The site on this DUF4160 domain-containing protein, from an Acidobacteriota bacterium, posed a mixed chemical problem. A strand offered backbone groups for hydrogen bonding, while the helical surface beside it placed hydrophobic side chains among acidic ones. The binder, a nanobody, had to accommodate both. All structures and binding outcomes described here were computed, and none came from an assay.

Target sequence: MPTVLRQAAFDFMVYTHDHLPAHVHIWKGGNELIVNLGDDAASAAVRENNGMSRAEAKRAWQIVVAQRDFLLEEWRSIHGNEEA

Starting nanobody: QVQLVESGGGSVQAGGSLRLSCAASGSRRSRRVMGWFRQAPGKEREGVAALLTIGGSTYYADSVKGRFTVSLDNAKNTVYLQMNSLKPEDTALYYCAASSVYDVEILSEDSYDYWGQGTQVTVSA

Here is the predicted structure of the unmutated complex.
Amino acid sequence: MPTVLRQAAFDFMVYTHDHLPAHVHIWKGGNELIVNLGDDAASAAVRENNGMSRAEAKRAWQIVVAQRDFLLEEWRSIHGNEEA
Amino acid sequence: QVQLVESGGGSVQAGGSLRLSCAASGSRRSRRVMGWFRQAPGKEREGVAALLTIGGSTYYADSVKGRFTVSLDNAKNTVYLQMNSLKPEDTALYYCAASSVYDVEILSEDSYDYWGQGTQVTVSA
């Protein structure tokens, strides 16, 4: 339901109840990573790691960086433009 | 749910052009990705072109790059496939498809949940 992107067996989710700053929940194998999207791709940063290995968290973070424009547009579509 | 209705198929000679339309229902969140697939007799269905309904990124199979253009009219919830420089090997039943999820294997039929009935394109030598 909240999945907006699927890549490398990760599900990238944006929930309707989430608050700023803009972020994504990444799920694989029952484990979760939360990444803040940041002001630009270089500032995207892990907020919370709930059970992913260091290697998988790095891979998921790299995908967030590469797909940031898409994920941010989905965040804004789901939550509206809250910065105005 | 999403309903998809294709139109615009027909017969044309090689070198000709056709434009396919896919009228779509449902919310944008049910149609994050829309794509065109085709199936020739005796062959597996293959991805032709796709787009993201937000941001507008487009994707094409190598066999159609430079000849086909996929586009979206948001006001009409309609996706188009402009097919130029048509070849006999483009002959197929063309399907519109949609997904609520952007799967990066965007030309794989397994990435799509909703399908139209198809429209026939026939290209004569």

Residues were numbered sequentially along each chain, without an antibody scheme. In the starting model, the nanobody's CDR3 loop ran along the target strand from Val4 to Gln7, while CDR1 and CDR2 met the helical surface from Phe70 to Ile78. Each round edited the best design so far, called the reference, which was initially the starting nanobody.

## Round 1: L52F/D103W

Binder Leu52, in CDR2, rested against target Phe70, and Asp103, in CDR3, against target Arg6. Where L52F/D103W was made, predicted affinity fell sharply, and the edits were dropped. The variant could not be placed reliably on the target. Both side chains had grown, so crowding was plausible, but neither edit could be singled out.

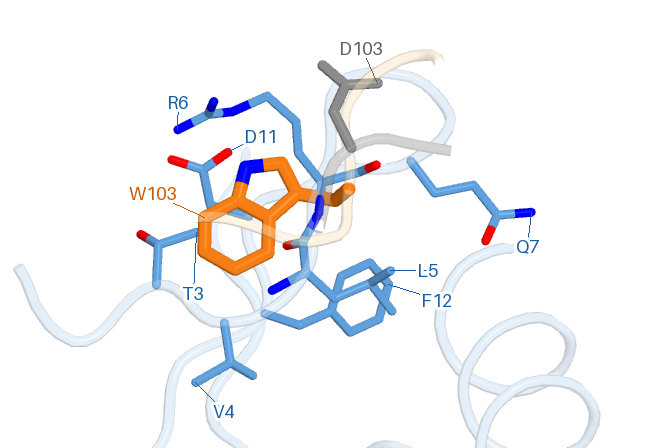
D103W overlaid on the reference pose near target Leu5, Arg6 and Gln7, with the old side chain gray, the new one orange and target residues blue. Only one of the repeated predictions is pictured each time, with dashes for its possible hydrogen bonds; a bond that most other predictions lack is treated as absent in the text.

## Round 2: Y102R/V104T

In CDR3, Tyr102 formed backbone hydrogen bonds with target Val4 and Arg6 and lay against Leu5 and Phe70. Binder Val104 bonded to the backbone of target Arg6 and touched Gln7. Y102R/V104T seemed to diminish predicted affinity greatly and was discarded. No dependable pose emerged, though a charged arginine was probably a poor substitute for a ring between hydrophobic neighbours.

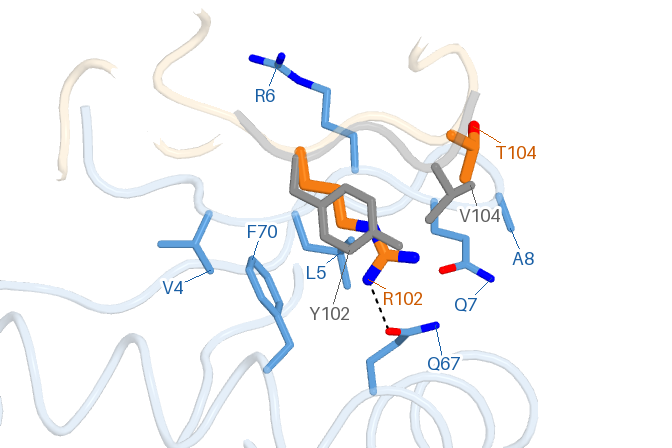
Y102R/V104T beside the target's Val4 to Ala8, Gln67 and Phe70.

## Round 3: R29L/R32H

In CDR1, Arg29 leaned on target Ile78, while Arg32 touched target Val4 and formed a salt bridge with Glu74. With R29L/R32H in place, modelled binding was far weaker than for the reference, which stood. The binding geometry was uncertain. Histidine is shorter than arginine and mostly neutral, so it may have been unable to sustain the salt bridge.

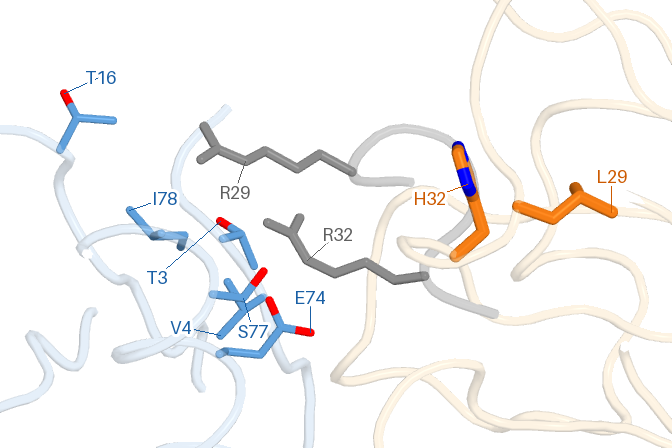
R29L/R32H overlaid on the reference pose near target Val4, Glu74 and Ile78.

## Round 4: S100Q/Y102H

Ser100, in CDR3, only grazed target Thr3, whereas binder Tyr102 spanned target Leu5 and Phe70. Where S100Q/Y102H was made, computed affinity dropped steeply, and the pair was set aside. There was no trustworthy complex to inspect. Histidine's smaller, more polar ring may have covered the hydrophobic patch poorly, although the longer glutamine could also have interfered.

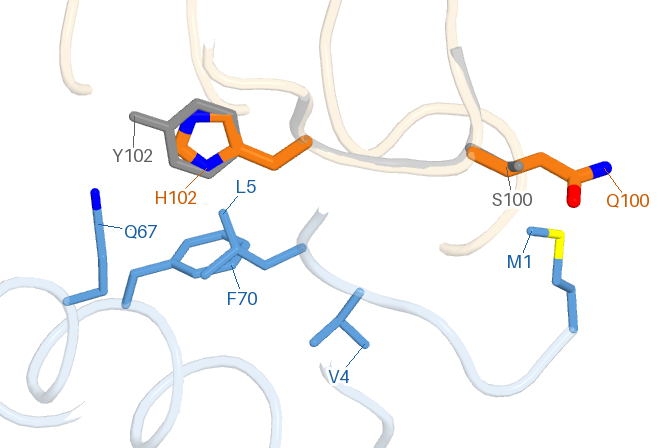
S100Q/Y102H with target Met1, Val4, Leu5 and Phe70.

## Round 5: R28S/Y102R

Arg28, in CDR1, made a salt bridge with target Glu74 and a hydrogen bond to Ser77, while binder Tyr102 contacted both strand and helix. R28S/Y102R seemed to reduce predicted affinity severely, leaving the reference unchanged. The pose was unresolved. Arginine at 102 had now fared badly with different partners, which cast suspicion on it without isolating its effect.

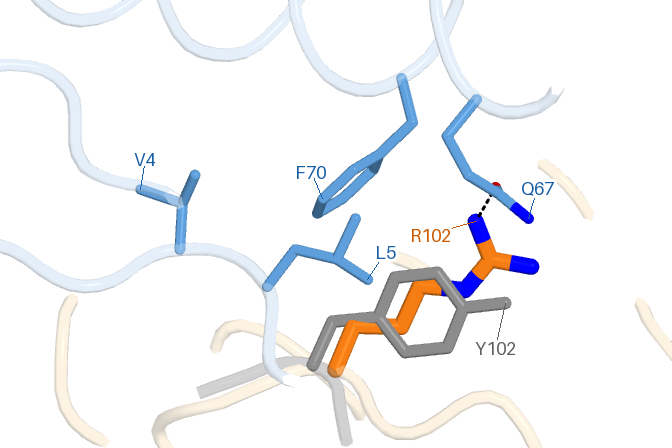
Y102R among target Val4, Leu5, Gln67 and Phe70.

## Round 6: R28A/Y102M

These edits again replaced binder Arg28, the partner of target Glu74 and Ser77, and binder Tyr102, which covered target Leu5 and Phe70. With R28A/Y102M in place, predicted binding was much weaker than for the reference, and neither edit was kept. The nanobody found no convincing placement. Methionine is hydrophobic but flexible, so losing the rigid ring, the salt bridge or both could have been responsible.

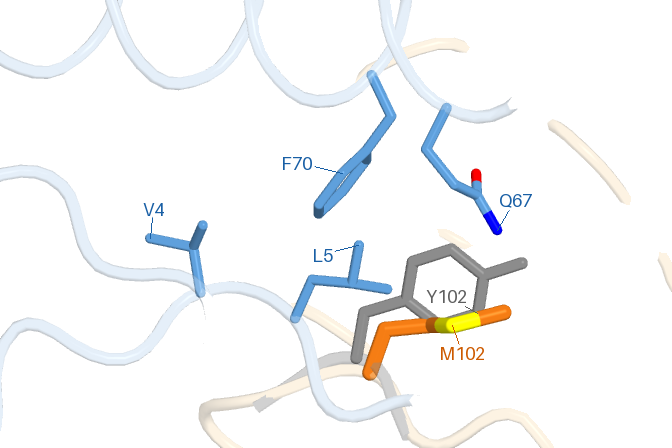
Y102M overlaid on the reference pose beside target Leu5 and Phe70.

## Round 7: G55L/S99A

Gly55, in CDR2, just brushed target Glu73, and Ser99, in CDR3, had no lasting contact with the target. Where G55L/S99A was made, predicted affinity climbed, and this variant became the reference.

The new Leu55 lay against target Asp69 and Phe70, while binder Ala99 stayed off the interface. Glycine has no side chain, so leucine probably helped by burying more surface around the phenylalanine. An indirect contribution from Ala99 remained possible.

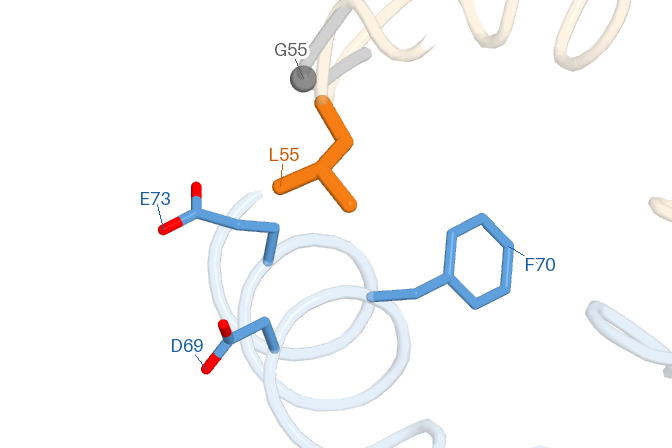
G55L beside target Asp69, Phe70 and Glu73.

## Round 8: D110S/S111N

Neither Asp110 nor Ser111, farther along CDR3, touched the target consistently. D110S/S111N seemed to enhance predicted affinity, and both edits were carried forward.

The new residues also stayed clear of the target, but Ile54 in CDR2, already against target Glu73, now reached Phe70 and Glu74 as well. Direct contacts at the edited positions did not explain the gain. The loops may have settled differently, or removing a negative charge may have eased the approach to an acidic surface.

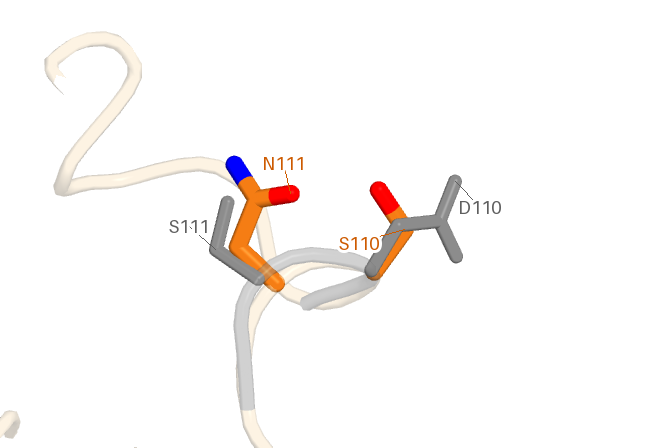
D110S/S111N, with no target residue near enough to be drawn.

## Round 9: Y102M/D103N

Binder Tyr102 paired with the target strand and covered Leu5 and Phe70, while its neighbour Asp103 lay against target Arg6. With Y102M/D103N in place, computed binding was far weaker than for the reference, which was retained.

Met102 kept the backbone bonds and the same packing partners, but Asn103 hardly reached target Arg6. Elsewhere, binder Arg28 lost its bonds to target Glu74 and Ser77, and binder Ile54 traded target Phe70 for Ser77. This suggested that edits in CDR3 could disturb how the other loops were seated.

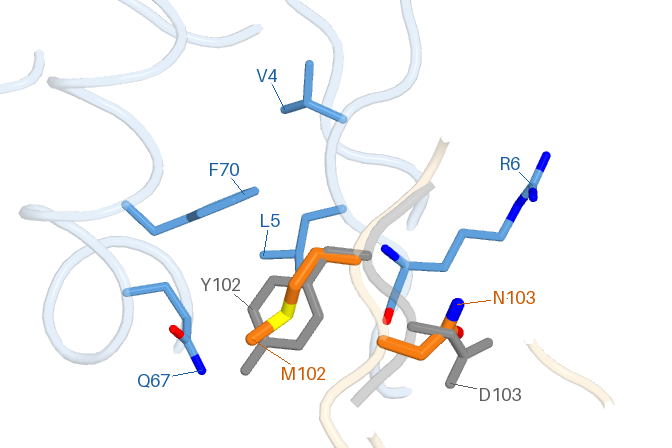
Y102M/D103N near target Val4, Leu5, Arg6 and Phe70.

## Round 10: R28S/Y102W

In the reference, binder Arg28 still engaged target Glu74 and Ser77, and Tyr102 sat on target Leu5 and Phe70. Where R28S/Y102W was made, expected affinity declined, so the edits were left behind.

Ser28 made no persistent contact. Trp102 preserved the tyrosine's interactions and added target Gln67, but binder Leu52 came away from target Phe70. The larger ring could apparently be accommodated, yet its extra reach did not seem to offset the losses.

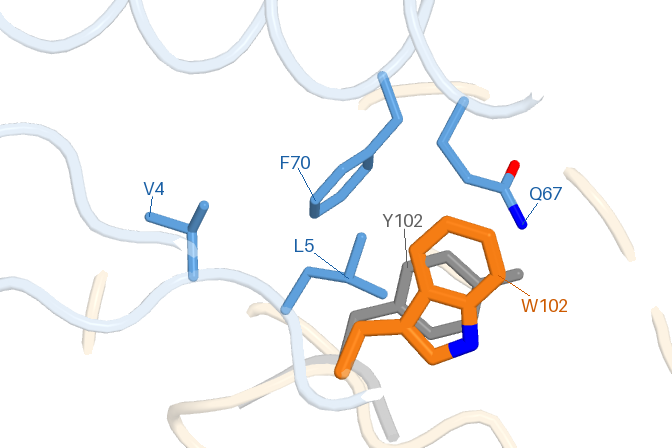
Y102W with target Val4, Leu5, Gln67 and Phe70.

## Round 11: M34L/V104P

Met34, in CDR1, had no regular target contact. Binder Val104 touched target Gln7 and hydrogen-bonded to the backbone of Arg6. M34L/V104P seemed to raise predicted affinity, giving a new reference.

Proline lacks an amide hydrogen, and the backbone bond disappeared, but Pro104 nestled against target Leu5 as well as Gln7. Binder Asp103 loosened from target Arg6, and Leu34 remained off the interface. Proline may have stiffened the loop in a useful shape, or leucine may have improved the nanobody's internal packing; their effects were not separated.

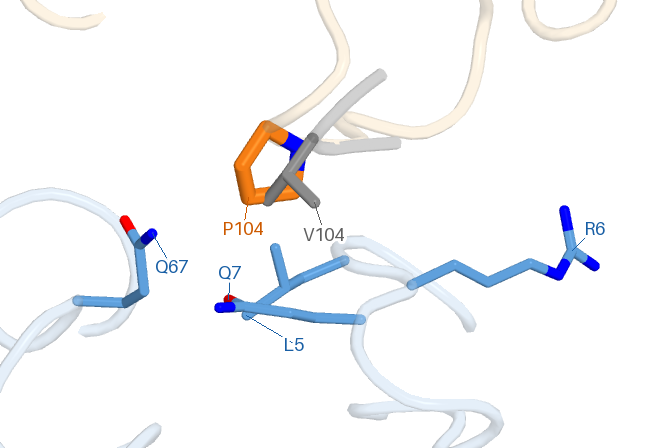
V104P beside target Leu5, Arg6, Gln7 and Gln67.

## Round 12: L52R/D103E

Binder Leu52 contacted target Phe70, while Asp103 now only skimmed target Arg6. With L52R/D103E in place, modelled binding was far weaker than for the reference, and the pair was rejected. No reliable pose was obtained. Aspartate to glutamate was the milder change, so placing a charge beside the target's phenylalanine was the likelier problem.

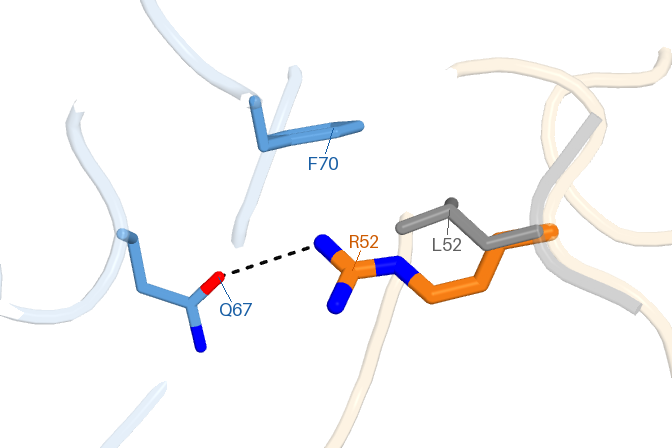
L52R near target Gln67 and Phe70.

## Round 13: I54N/Y102W

Binder Ile54 lay across target Phe70, Glu73 and Glu74, and Tyr102 bridged target Leu5 and Phe70. Where I54N/Y102W was made, predicted affinity plunged, and the reference held.

Asn54 stayed against target Glu73 and hydrogen-bonded to Glu74, but left Phe70. Binder Trp102 made the same contacts as in round 10. The larger setback here hinted that a hydrogen bond was poor compensation for hydrophobic cover at 54, although those rounds had different references.

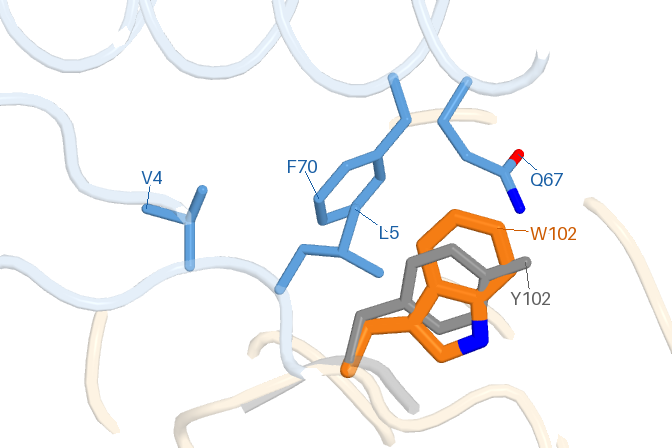
Y102W amid target Val4, Leu5, Gln67 and Phe70.

## Round 14: R29N/R32K

Binder Arg29 rested on target Ile78, while Arg32 touched target Val4 and paired with Glu74. R29N/R32K seemed to diminish computed affinity greatly and was not adopted.

Asn29 lost hold of the target. Lys32 kept its packing and salt bridge with target Glu74 but no longer touched Val4. Preserving the charge pair was apparently insufficient, perhaps because the arginines also supplied packing surface through their long chains and flat guanidinium groups.

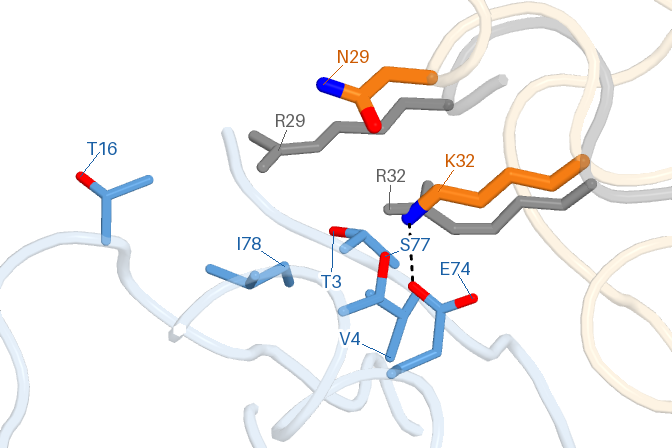
R29N/R32K near target Val4, Glu74, Ser77 and Ile78.

## Round 15: L55A/Y102E

By this stage binder Leu55 sat against target Phe70 and Glu73, and Tyr102 still covered target Leu5 and Phe70. With L55A/Y102E in place, predicted binding was much weaker than for the reference, so both edits were dropped. The model gave no credible arrangement. Both edits probably stripped cover from the phenylalanine, and glutamate also brought negative charge toward an acidic helix.

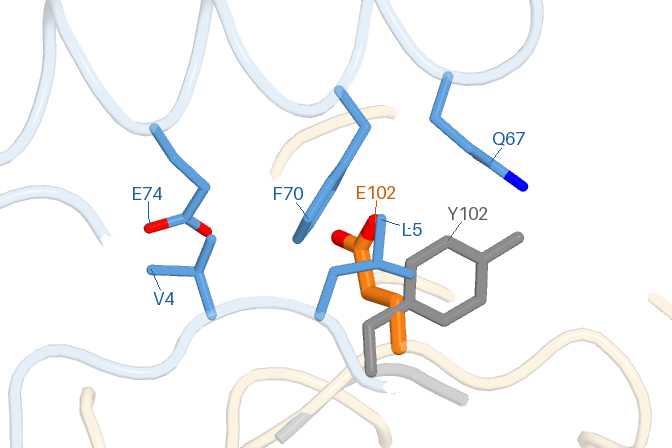
Y102E overlaid on the reference pose near target Leu5, Phe70 and Glu74.

## Round 16: R29N/L55F

Binder Arg29 touched target Ile78, and Leu55 met target Phe70 and Glu73. Where R29N/L55F was made, modelled affinity fell, and the reference stayed.

Phe55 retained the leucine's partners and added target Asp69, while Asn29 again lacked a stable contact. That loss was a plausible cost in both rounds containing R29N. The milder decline here than in round 14 suggested that L55F was better tolerated than R32K, without showing that it helped.

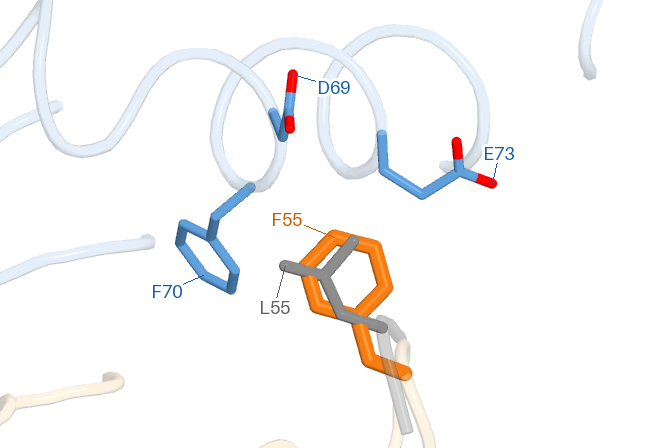
L55F beside target Asp69, Phe70 and Glu73.

## Round 17: I54K/D103W

Binder Ile54 pressed against target Phe70, Glu73 and Glu74, while Asp103 scarcely met target Arg6. I54K/D103W seemed to lower predicted affinity sharply and was discarded.

Trp103 lay against target Arg6. Lys54 touched target Glu73 and Ser77 without forming a salt bridge, and both it and binder Leu52 were out of contact with target Phe70. As with asparagine at 54, uncovering that ring was a likely cause, though the tryptophan could have shared responsibility.

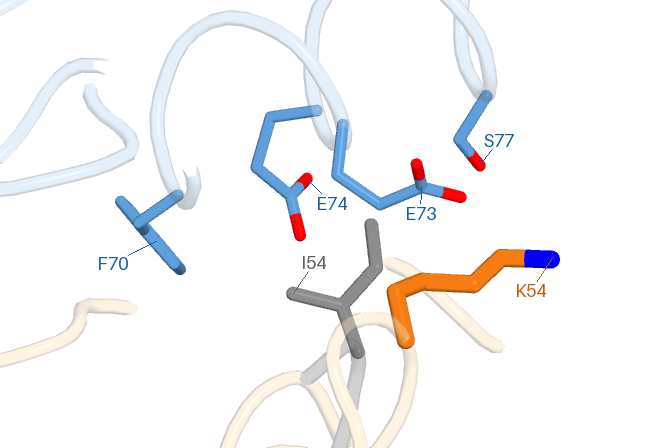
I54K with target Phe70, Glu73, Glu74 and Ser77.

The best design overall came from round 11 and carried M34L/G55L/S99A/V104P/D110S/S111N. It was predicted to bind far better than the starting nanobody, and its interface was modelled with confidence.

Final nanobody: QVQLVESGGGSVQAGGSLRLSCAASGSRRSRRVLGWFRQAPGKEREGVAALLTILGSTYYADSVKGRFTVSLDNAKNTVYLQMNSLKPEDTALYYCAAASVYDPEILSESNYDYWGQGTQVTVSA

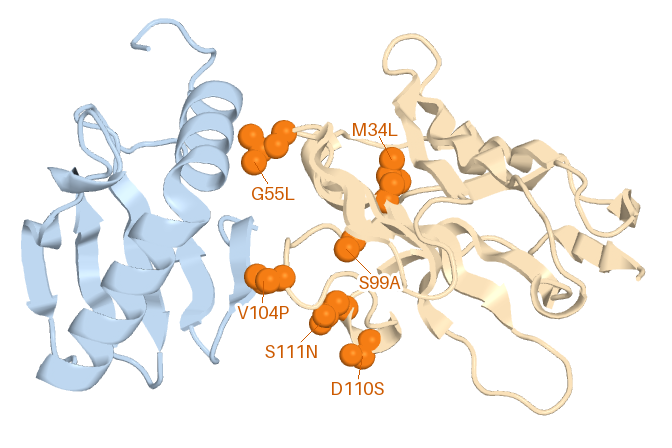
The final complex, with the target pale blue, the binder pale orange and side chains that differ from the start shown as orange spheres.

Above all, the predictions favored hydrophobic cover around target Phe70, supplied by the binder's aliphatic Leu52, Ile54 and Leu55 and aromatic Tyr102. The tyrosine also tied CDR3 to the backbone of target Val4 and Arg6. Along that strand they favored compact nonpolar side chains, with binder Val101 against target Thr3, Leu5 and Arg6, and Pro104 against target Leu5 and Gln7.

In CDR1, they favored arginine at 29, reaching target Ile78, and at 32, combining contact with target Val4 and a salt bridge to Glu74. The early contacts of binder Arg28 and Asp103 were absent from the final interface, so these appeared less central.

The changes to avoid, on these predictions, were polar or charged replacements at binder positions 52 and 54, shorter side chains at 29 and 32, and replacement of Tyr102, even by tryptophan. Because edits always came in pairs, each preference remained an inference from recurring patterns.